Q: What chemical problem does this site pose for a binder?

A: It mixes oily side chains with many acidic ones, so a binder has to cover nonpolar surface while accommodating the charges around it. The target is a DUF6894 domain-containing protein from Methylobacterium, possibly just one domain of it, and the binder is a nanobody. All structures and outcomes here are computed rather than measured, and real binding may differ.

Q: Then these are the sequences, with the nanobody numbered sequentially along its chain rather than by an antibody scheme.

Target: MPRYFFDVMDSTQSVPDEAGLDCRDLGEACRQAHALIAEAMSGPESTRIDWCAWRVEVRDEARGLVFTVPFLPR

Starting nanobody: QVQLQESGGGLVQAGGSLRLSCAASGNTRGIILMGWYRQAPGKEREFVASISLSGTTNYADSVKGRFTISRDNAKNTVYLQMNSLKPEDTAVYYCAVYKLELSGDFKWSDYWGQGTQVTVSS

The predicted pose of the binder on its target:
Amino acid sequence: MPRYFFDVMDSTQSVPDEAGLDCRDLGEACRQAHALIAEAMSGPESTRIDWCAWRVEVRDEARGLVFTVPFLPR
Amino acid sequence: QVQLQESGGGLVQAGGSLRLSCAASGNTRGIILMGWYRQAPGKEREFVASISLSGTTNYADSVKGRFTISRDNAKNTVYLQMNSLKPEDTAVYYCAVYKLELSGDFKWSDYWGQGTQVTVSS
């Protein structure tokens, strides 16, 4: 299975995904990125965070950017 | 793990000022929000102020205009400048951090300091 890394960031900070997750295909990786966003935005005190600039950058094992999912839809 | 150390509490006359500090140490990667809460005797803990790593601040209505939260990212330290203190501000003040942990799964983790006493006499 390909492994993907789900780095979470805004304009000023980055929280890299060191472990990654094995996904069958890009569709599964996309669903995992959205699940991550939902988990982050439902957490305690999440309403006190401005998510406007936040995004998930999904990277492959070569650390190449595959796609980006913003926390807030445009 | 994250360790939090508060300082700056004490006894002060009404109308006076205090500055609280909270230093975070340990595994501070992924801290997204830092803040202050307080608990007066016989009452529930209440939110006072928070600051995100991007600098967005929030305040409880009861302290708005009198308290200012700020941070020093290089030191992983958050500050609470408390001005125009009132007896009703008397409480134990707790520092808290909220961390998004990325270890295969995502989860929120919260870490709390031991608290520092603030006493405002009339």
């Amino acid at each position: 299975m390909p492994r993907y890394f789900f780095d979470v960031m805004d304009s000023t900070q980055s929280v890299p995904d060191e472990a990654g997750l094995d996904c069958r295909d890009l569709g599964e990786a996309c669903r995992q990125a959205h699940a991550l966003i939902a988990e982050a935005m439902s957490g305690p005190e999440s309403t006190r965070i401005d998510w406007c600039a936040w995004r998930v950058e999904v990277r492959d094992e070569a650390r190449g950017l595959v796609f980006t999912v913003p926390f807030l839809p445009r | 793990q994250v360790q939090l150390q508060e300082s700056g509490g004490g006894l002060v006359q009404a109308g006076g000022s205090l500055r609280l500090s909270c230093a975070a140490s340990g595994n501070t990667r992924g801290i997204i929000l830092m803040g202050w809460y307080r608990q007066a005797p016989g009452k529930e803990r209440e939110f006072v102020a928070s600051i995100s790593l991007s600098g967005t601040t929030n305040y409880a209505d009861s302290v708005k205009g009198r308290f200012t939260i700020s941070r020093d990212n290089a030191k992983n330290t958050v500050y609470l400048q408390m001005n125009s203190l009132k007896p009703e501000d008397t409480a134990v003040y707790y520092c808290a951090v909220y961390k998004l942990e990325l270890s295969g799964d995502f989860k929120w983790s919260d870490y709390w300091g031991q608290g520092t006493q603030v006493t405002v006499s009339s």

How do they meet?

A: The binder's CDR1 places Ile32 and Leu33 against the target's Ile49, while its Arg29 forms a salt bridge with the target's Glu18. CDR2 and the framework reach the target's Gln13, Glu45 and Arg48. CDR3 covers the target's Val8, Val15, Leu36, Ala40 and Trp51. Each change is made to the binder and compared with the parent, the best design so far.

Q: What does S50E do in CDR2?

A: It is predicted to impair binding. Ser50 only grazes the target's Arg48, and although glutamate could in principle pair with that arginine, the complex can no longer be placed reliably. There may be too little room for a longer, charged side chain.

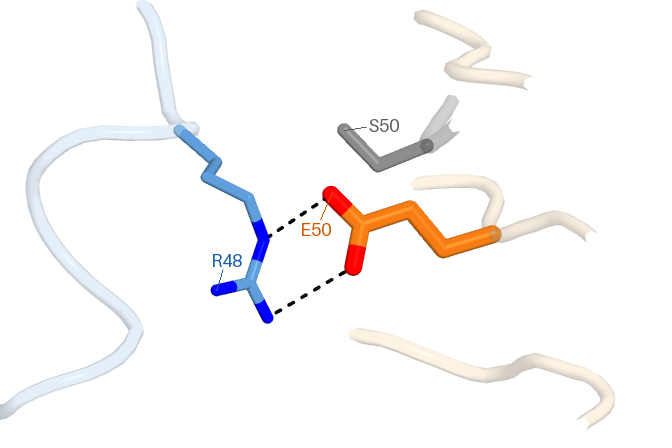
S50E near the target's Arg48, with the old side chain gray, the new one orange and target residues blue. These views use one predicted model apiece and draw its polar contacts as dashes; the text goes by what most predictions agree on, which may be fewer bonds.

Q: And G30Y, in CDR1?

A: Predicted binding is about the same. Gly30 hardly reaches the target's Val15, whereas Tyr30 lies against Val8 and Asp17 and hydrogen-bonds to Asp17 and the Phe6 backbone. The pose shifts, giving CDR2 new contacts while the binder's Arg29, Ile32 and Leu102 lose some. Gains and losses may cancel, and the parent stays.

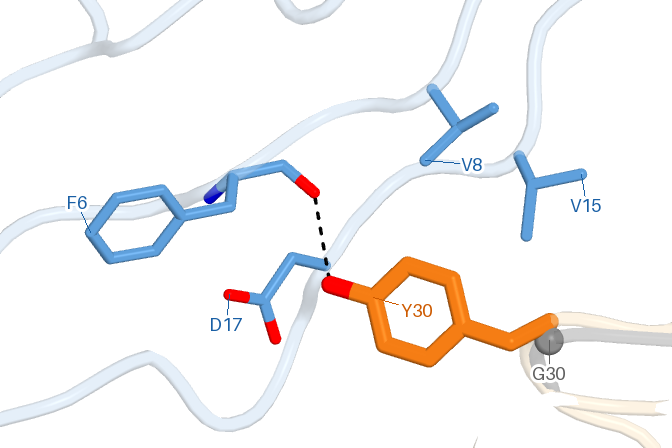
G30Y with the target's Phe6, Val8, Val15 and Asp17, the old binder laid onto the new pose.

Q: How does N58V fare in CDR2?

A: It makes little difference to predicted binding. Valine keeps Asn58's contact with the target's Arg48 but cannot make its hydrogen bond to that residue's backbone. The binder's Tyr37 gains a hydrogen bond to Arg48, which may compensate.

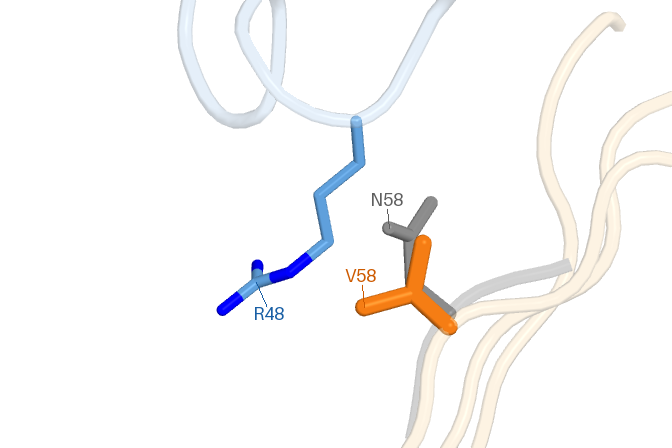
N58V beside the target's Arg48.

Q: What about I32V in CDR1?

A: Binding is predicted to be essentially unchanged. Valine rests against the target's Ile49 and Trp54 just as isoleucine does, so the extra carbon seems dispensable.

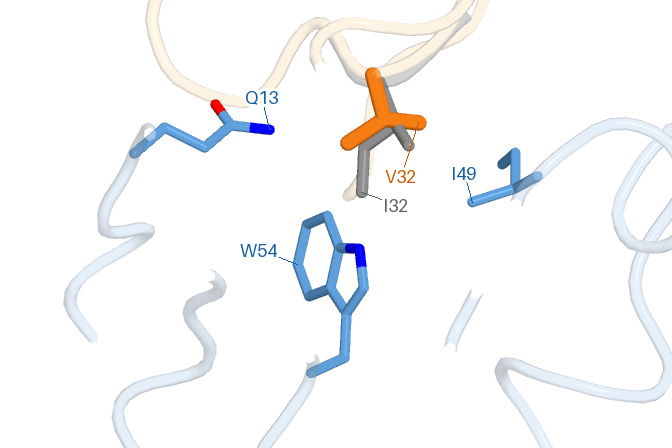
I32V with the target's Gln13, Ile49 and Trp54.

Q: And I32Y at the same position?

A: This too leaves predicted binding about level. Tyrosine keeps the target's Trp54 but leaves Ile49 for Asp10, Gln13 and Val15, hydrogen-bonding to the Gln13 backbone. The binder's Gly30 and Leu53 gain contacts while its Leu33 and Trp108 lose some, which looks like an even trade.

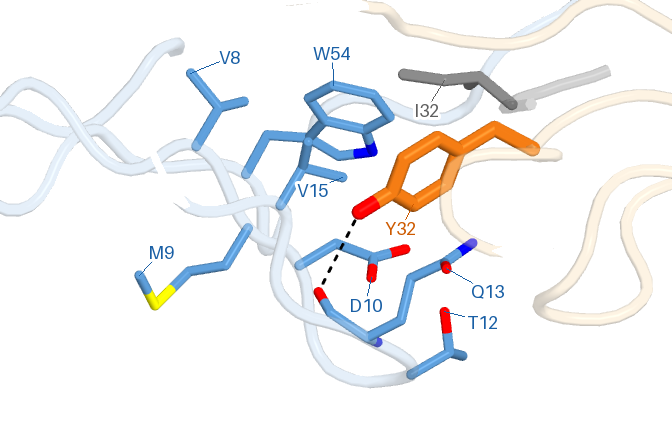
I32Y among the target's Val8, Met9, Asp10, Thr12, Gln13, Val15 and Trp54.

Q: What happens with Y98L in CDR3?

A: The design is predicted to bind worse. Tyr98 lies against the target's Glu45, and with leucine no dependable arrangement of the complex emerges. Perhaps leucine cannot replace the broad face of the ring.

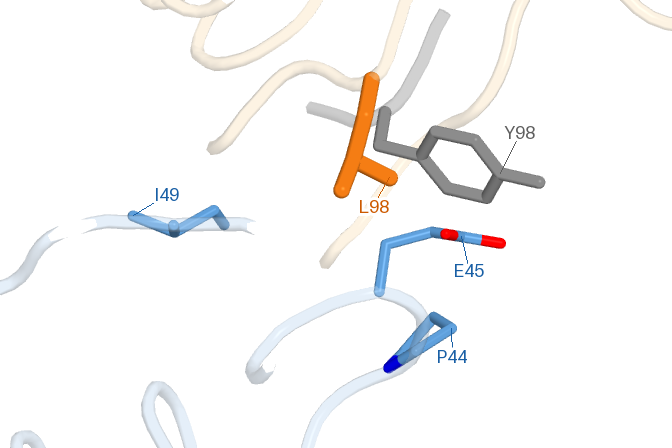
Y98L near the target's Pro44, Glu45 and Ile49.

Q: And Y98K?

A: Lysine is also predicted to weaken binding. Despite a charge opposite to that of the target's Glu45, it leaves the binder's placement uncertain. With both an oily and a basic replacement falling short, tyrosine's shape may be what matters.

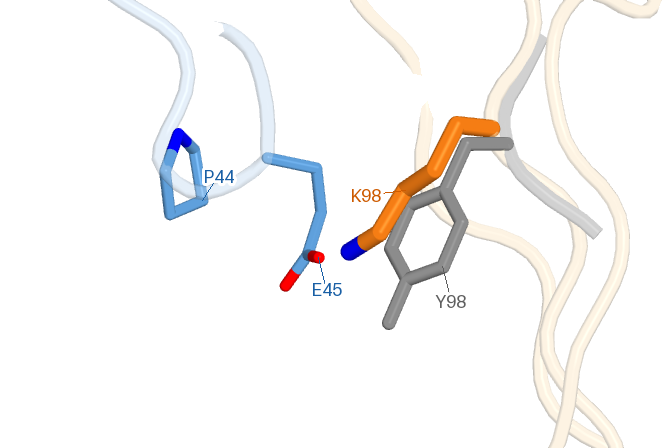
Y98K near the target's Pro44 and Glu45.

Q: What does I32M do?

A: Predicted binding barely moves. Methionine keeps isoleucine's contacts with the target's Ile49 and Trp54 and also reaches Trp51. This position appears to accept hydrophobic side chains of quite different shapes. The starting design remains the parent.

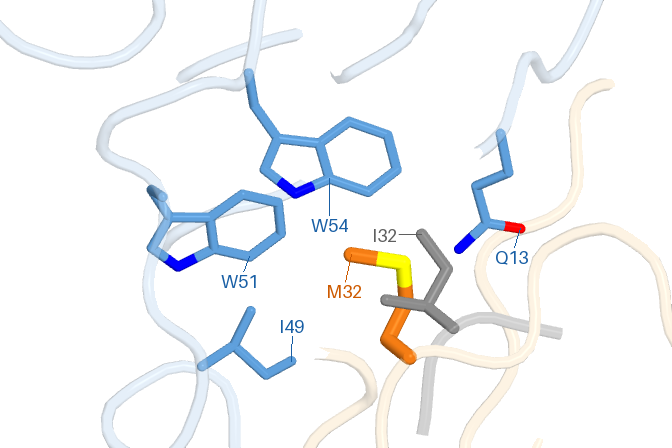
I32M with the target's Gln13, Ile49, Trp51 and Trp54.

Q: How about L53V in CDR2?

A: It is predicted to improve binding and becomes the parent. Leu53 sits against the target's Gln13, while the shorter valine only brushes Thr12, Gln13 and Trp54. Elsewhere, the binder's Leu102 gains contact with the target's Leu36. Less bulk may let the nanobody settle better, though the local contacts alone do not explain the gain.

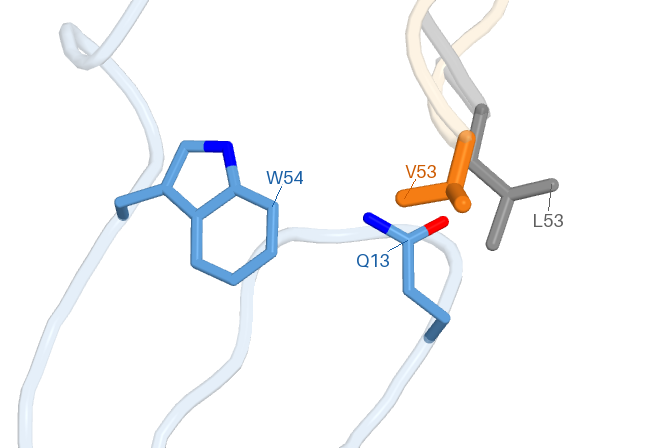
L53V beside the target's Gln13 and Trp54.

Q: What follows from V53R?

A: The design is predicted to bind far worse. Valine's light contact with the target's Thr12, Gln13 and Trp54 gives way to a complex with no trustworthy pose. Arginine is long and charged, and this spot may tolerate neither property well. Val53 stays.

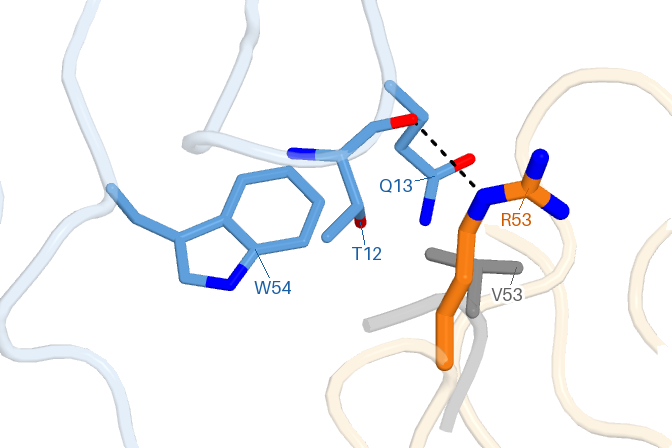
V53R near the target's Thr12, Gln13 and Trp54.

Q: And L102I, in CDR3?

A: This change is predicted to strengthen binding and is carried forward. Both side chains touch the target's Val8 and Val15, but isoleucine trades Leu36 for Asp17. It branches closer to the backbone and favors an extended chain, which may suit this stretch of the target.

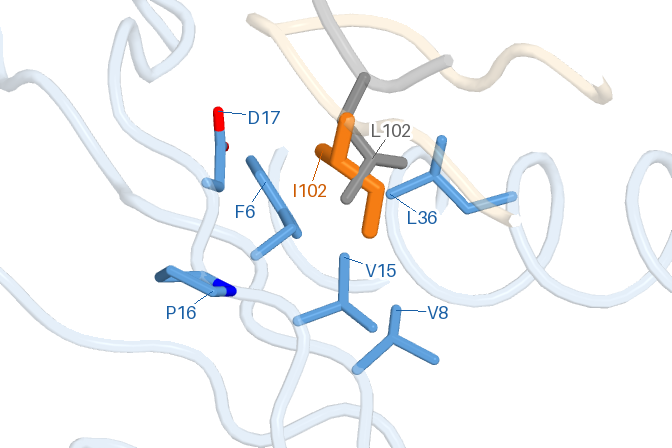
L102I among the target's Phe6, Val8, Val15, Pro16, Asp17 and Leu36.

Q: What does F106P do in the same loop?

A: The design is predicted to bind better, so proline joins the parent. It covers the same helical target residues as phenylalanine does in the parent, Leu36, Glu39 and Ala40, and the binder's Ile102 now reaches Leu36 too. Proline may stiffen the loop in a useful shape or make room for Ile102.

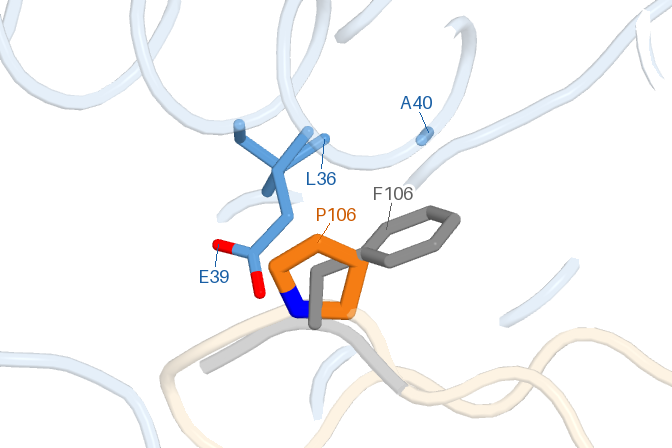
F106P against the target's Leu36, Glu39 and Ala40.

Q: How does S54N fare in CDR2?

A: It has no clear effect on predicted binding. Serine and asparagine both merely skim the target's Asp10 and Asp50, so the amide apparently finds no useful partner. Ser54 stays.

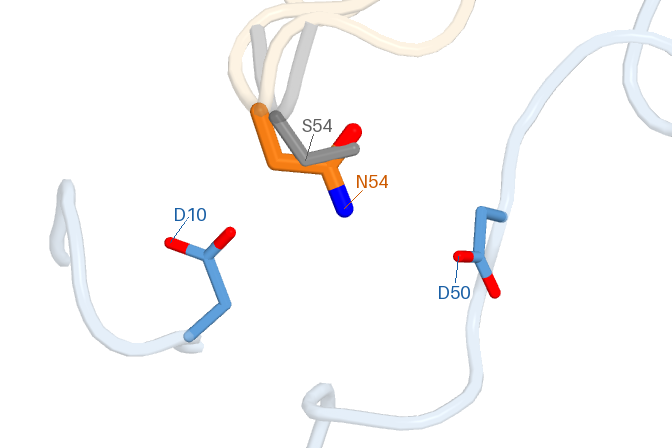
S54N near the target's Asp10 and Asp50.

Q: And I102M?

A: The two are predicted to bind about equally. In the current parent, Ile102 touches the target's Val8, Asp17 and Leu36 and shares a backbone-to-backbone hydrogen bond with Glu18. Methionine keeps all of these and adds Val15. Since it is unbranched, branching cannot be essential here. Ile102 stays.

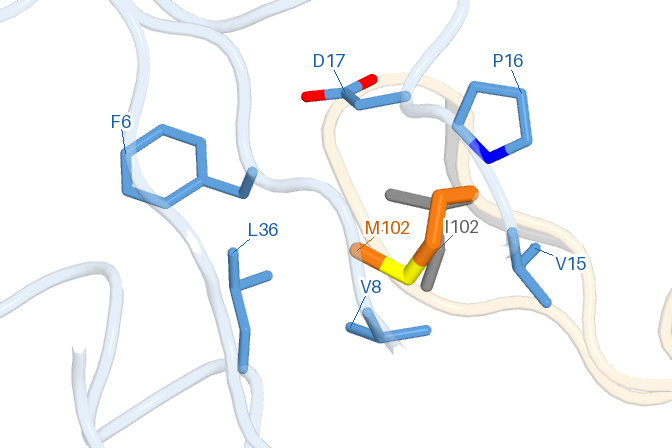
I102M among the target's Phe6, Val8, Val15, Pro16, Asp17 and Leu36.

Q: What happens with S52R in CDR2?

A: It is predicted to impair binding severely. Ser52 just grazes the target's Arg48, while arginine forms a salt bridge with Asp10 and lies against Ile49. The binder's Ile102 gains the target's Val15, and its Asp105 moves away from the like charge of Glu39, but its Leu33 loses Arg48. These mostly attractive contacts do not explain the drop. Crowding, or a positive charge near Arg48, might contribute.

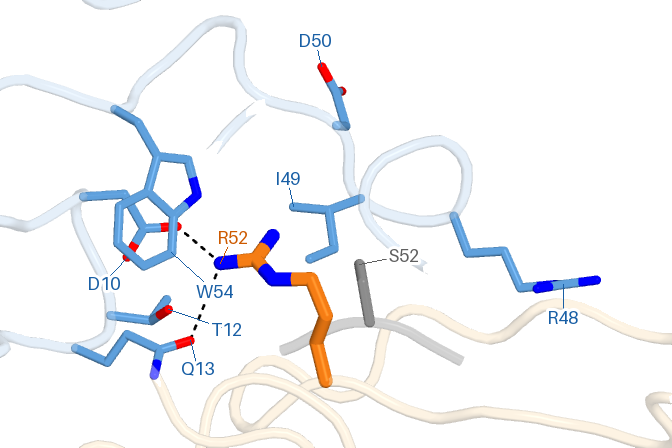
S52R with the target's Asp10, Thr12, Gln13, Arg48, Ile49, Asp50 and Trp54.

Q: What about G30E in CDR1?

A: Glutamate is predicted to weaken binding. In this parent, the Gly30 backbone hydrogen-bonds to the target's Gln13. Glu30 loses that bond and touches Val15, as the binder's Ile102 now does too. Tyrosine was tolerated in the starting design, so size alone is an unlikely cause. The lost bond, or an acid beside an oily residue, may be responsible.

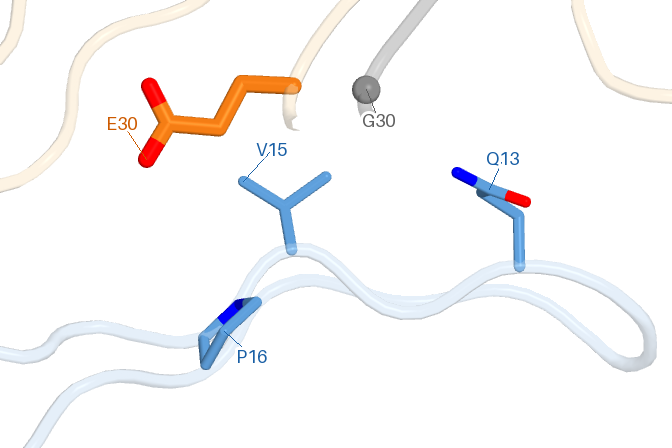
G30E near the target's Gln13, Val15 and Pro16.

Q: And S52D?

A: Aspartate is predicted to improve binding and is kept. In place of serine's faint contact with the target's Arg48, it rests against Ile49 and hydrogen-bonds to the Asp50 backbone. Arginine also reached Ile49, so the difference more likely lies in aspartate's short reach, its charge or that backbone bond.

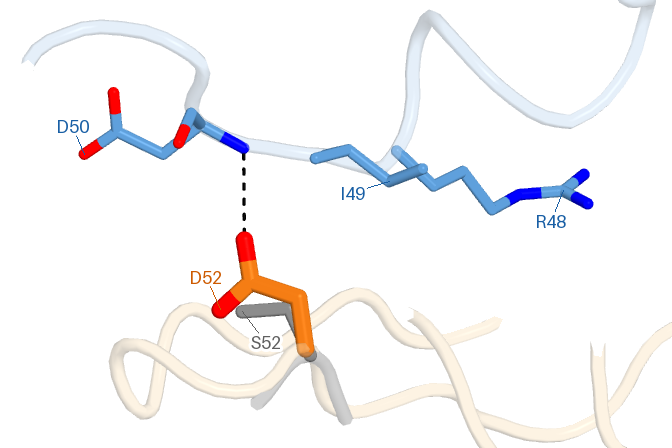
S52D with the target's Arg48, Ile49 and Asp50.

Q: Which design is best overall?

A: The one carrying S52D/L53V/L102I/F106P. It is predicted to bind far better than the start, with a confidently modelled interface.

Final nanobody: QVQLQESGGGLVQAGGSLRLSCAASGNTRGIILMGWYRQAPGKEREFVASIDVSGTTNYADSVKGRFTISRDNAKNTVYLQMNSLKPEDTAVYYCAVYKLEISGDPKWSDYWGQGTQVTVSS

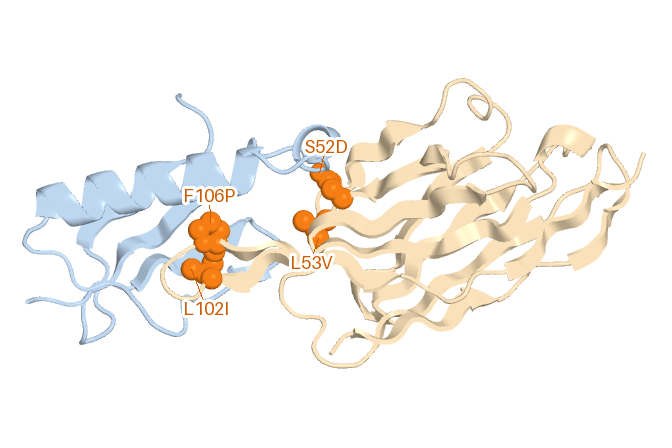
The whole final complex, with the target pale blue, the binder pale orange and side chains that differ from the start as orange spheres.

Q: What does this target want from a binder?

A: The predictions favor well-fitted hydrophobic side chains supported by hydrogen bonds to the target's backbone. In CDR3, they favor isoleucine or methionine at 102 against the target's Val8 and Leu36, proline at 106 on the helix, and tyrosine at 98 beside Glu45. In CDR2, they favor aspartate at 52 by the Asp50 backbone and a compact valine at 53. In CDR1, position 32 accepts varied hydrophobic residues against the target's Trp54, and Gly30 supplies a backbone bond to Gln13.

The binder's Leu33, Tyr37, Phe47 and Trp108 also carry the modelled interface, around the target's Ala40, Glu45, Arg48, Ile49 and Trp51, though no trial varies them.

The predictions argue against arginine at binder positions 52 and 53, glutamate at 30 and 50, and leucine or lysine at 98. Even on this acidic surface, they favor fit over simply adding an opposite charge or extra contacts.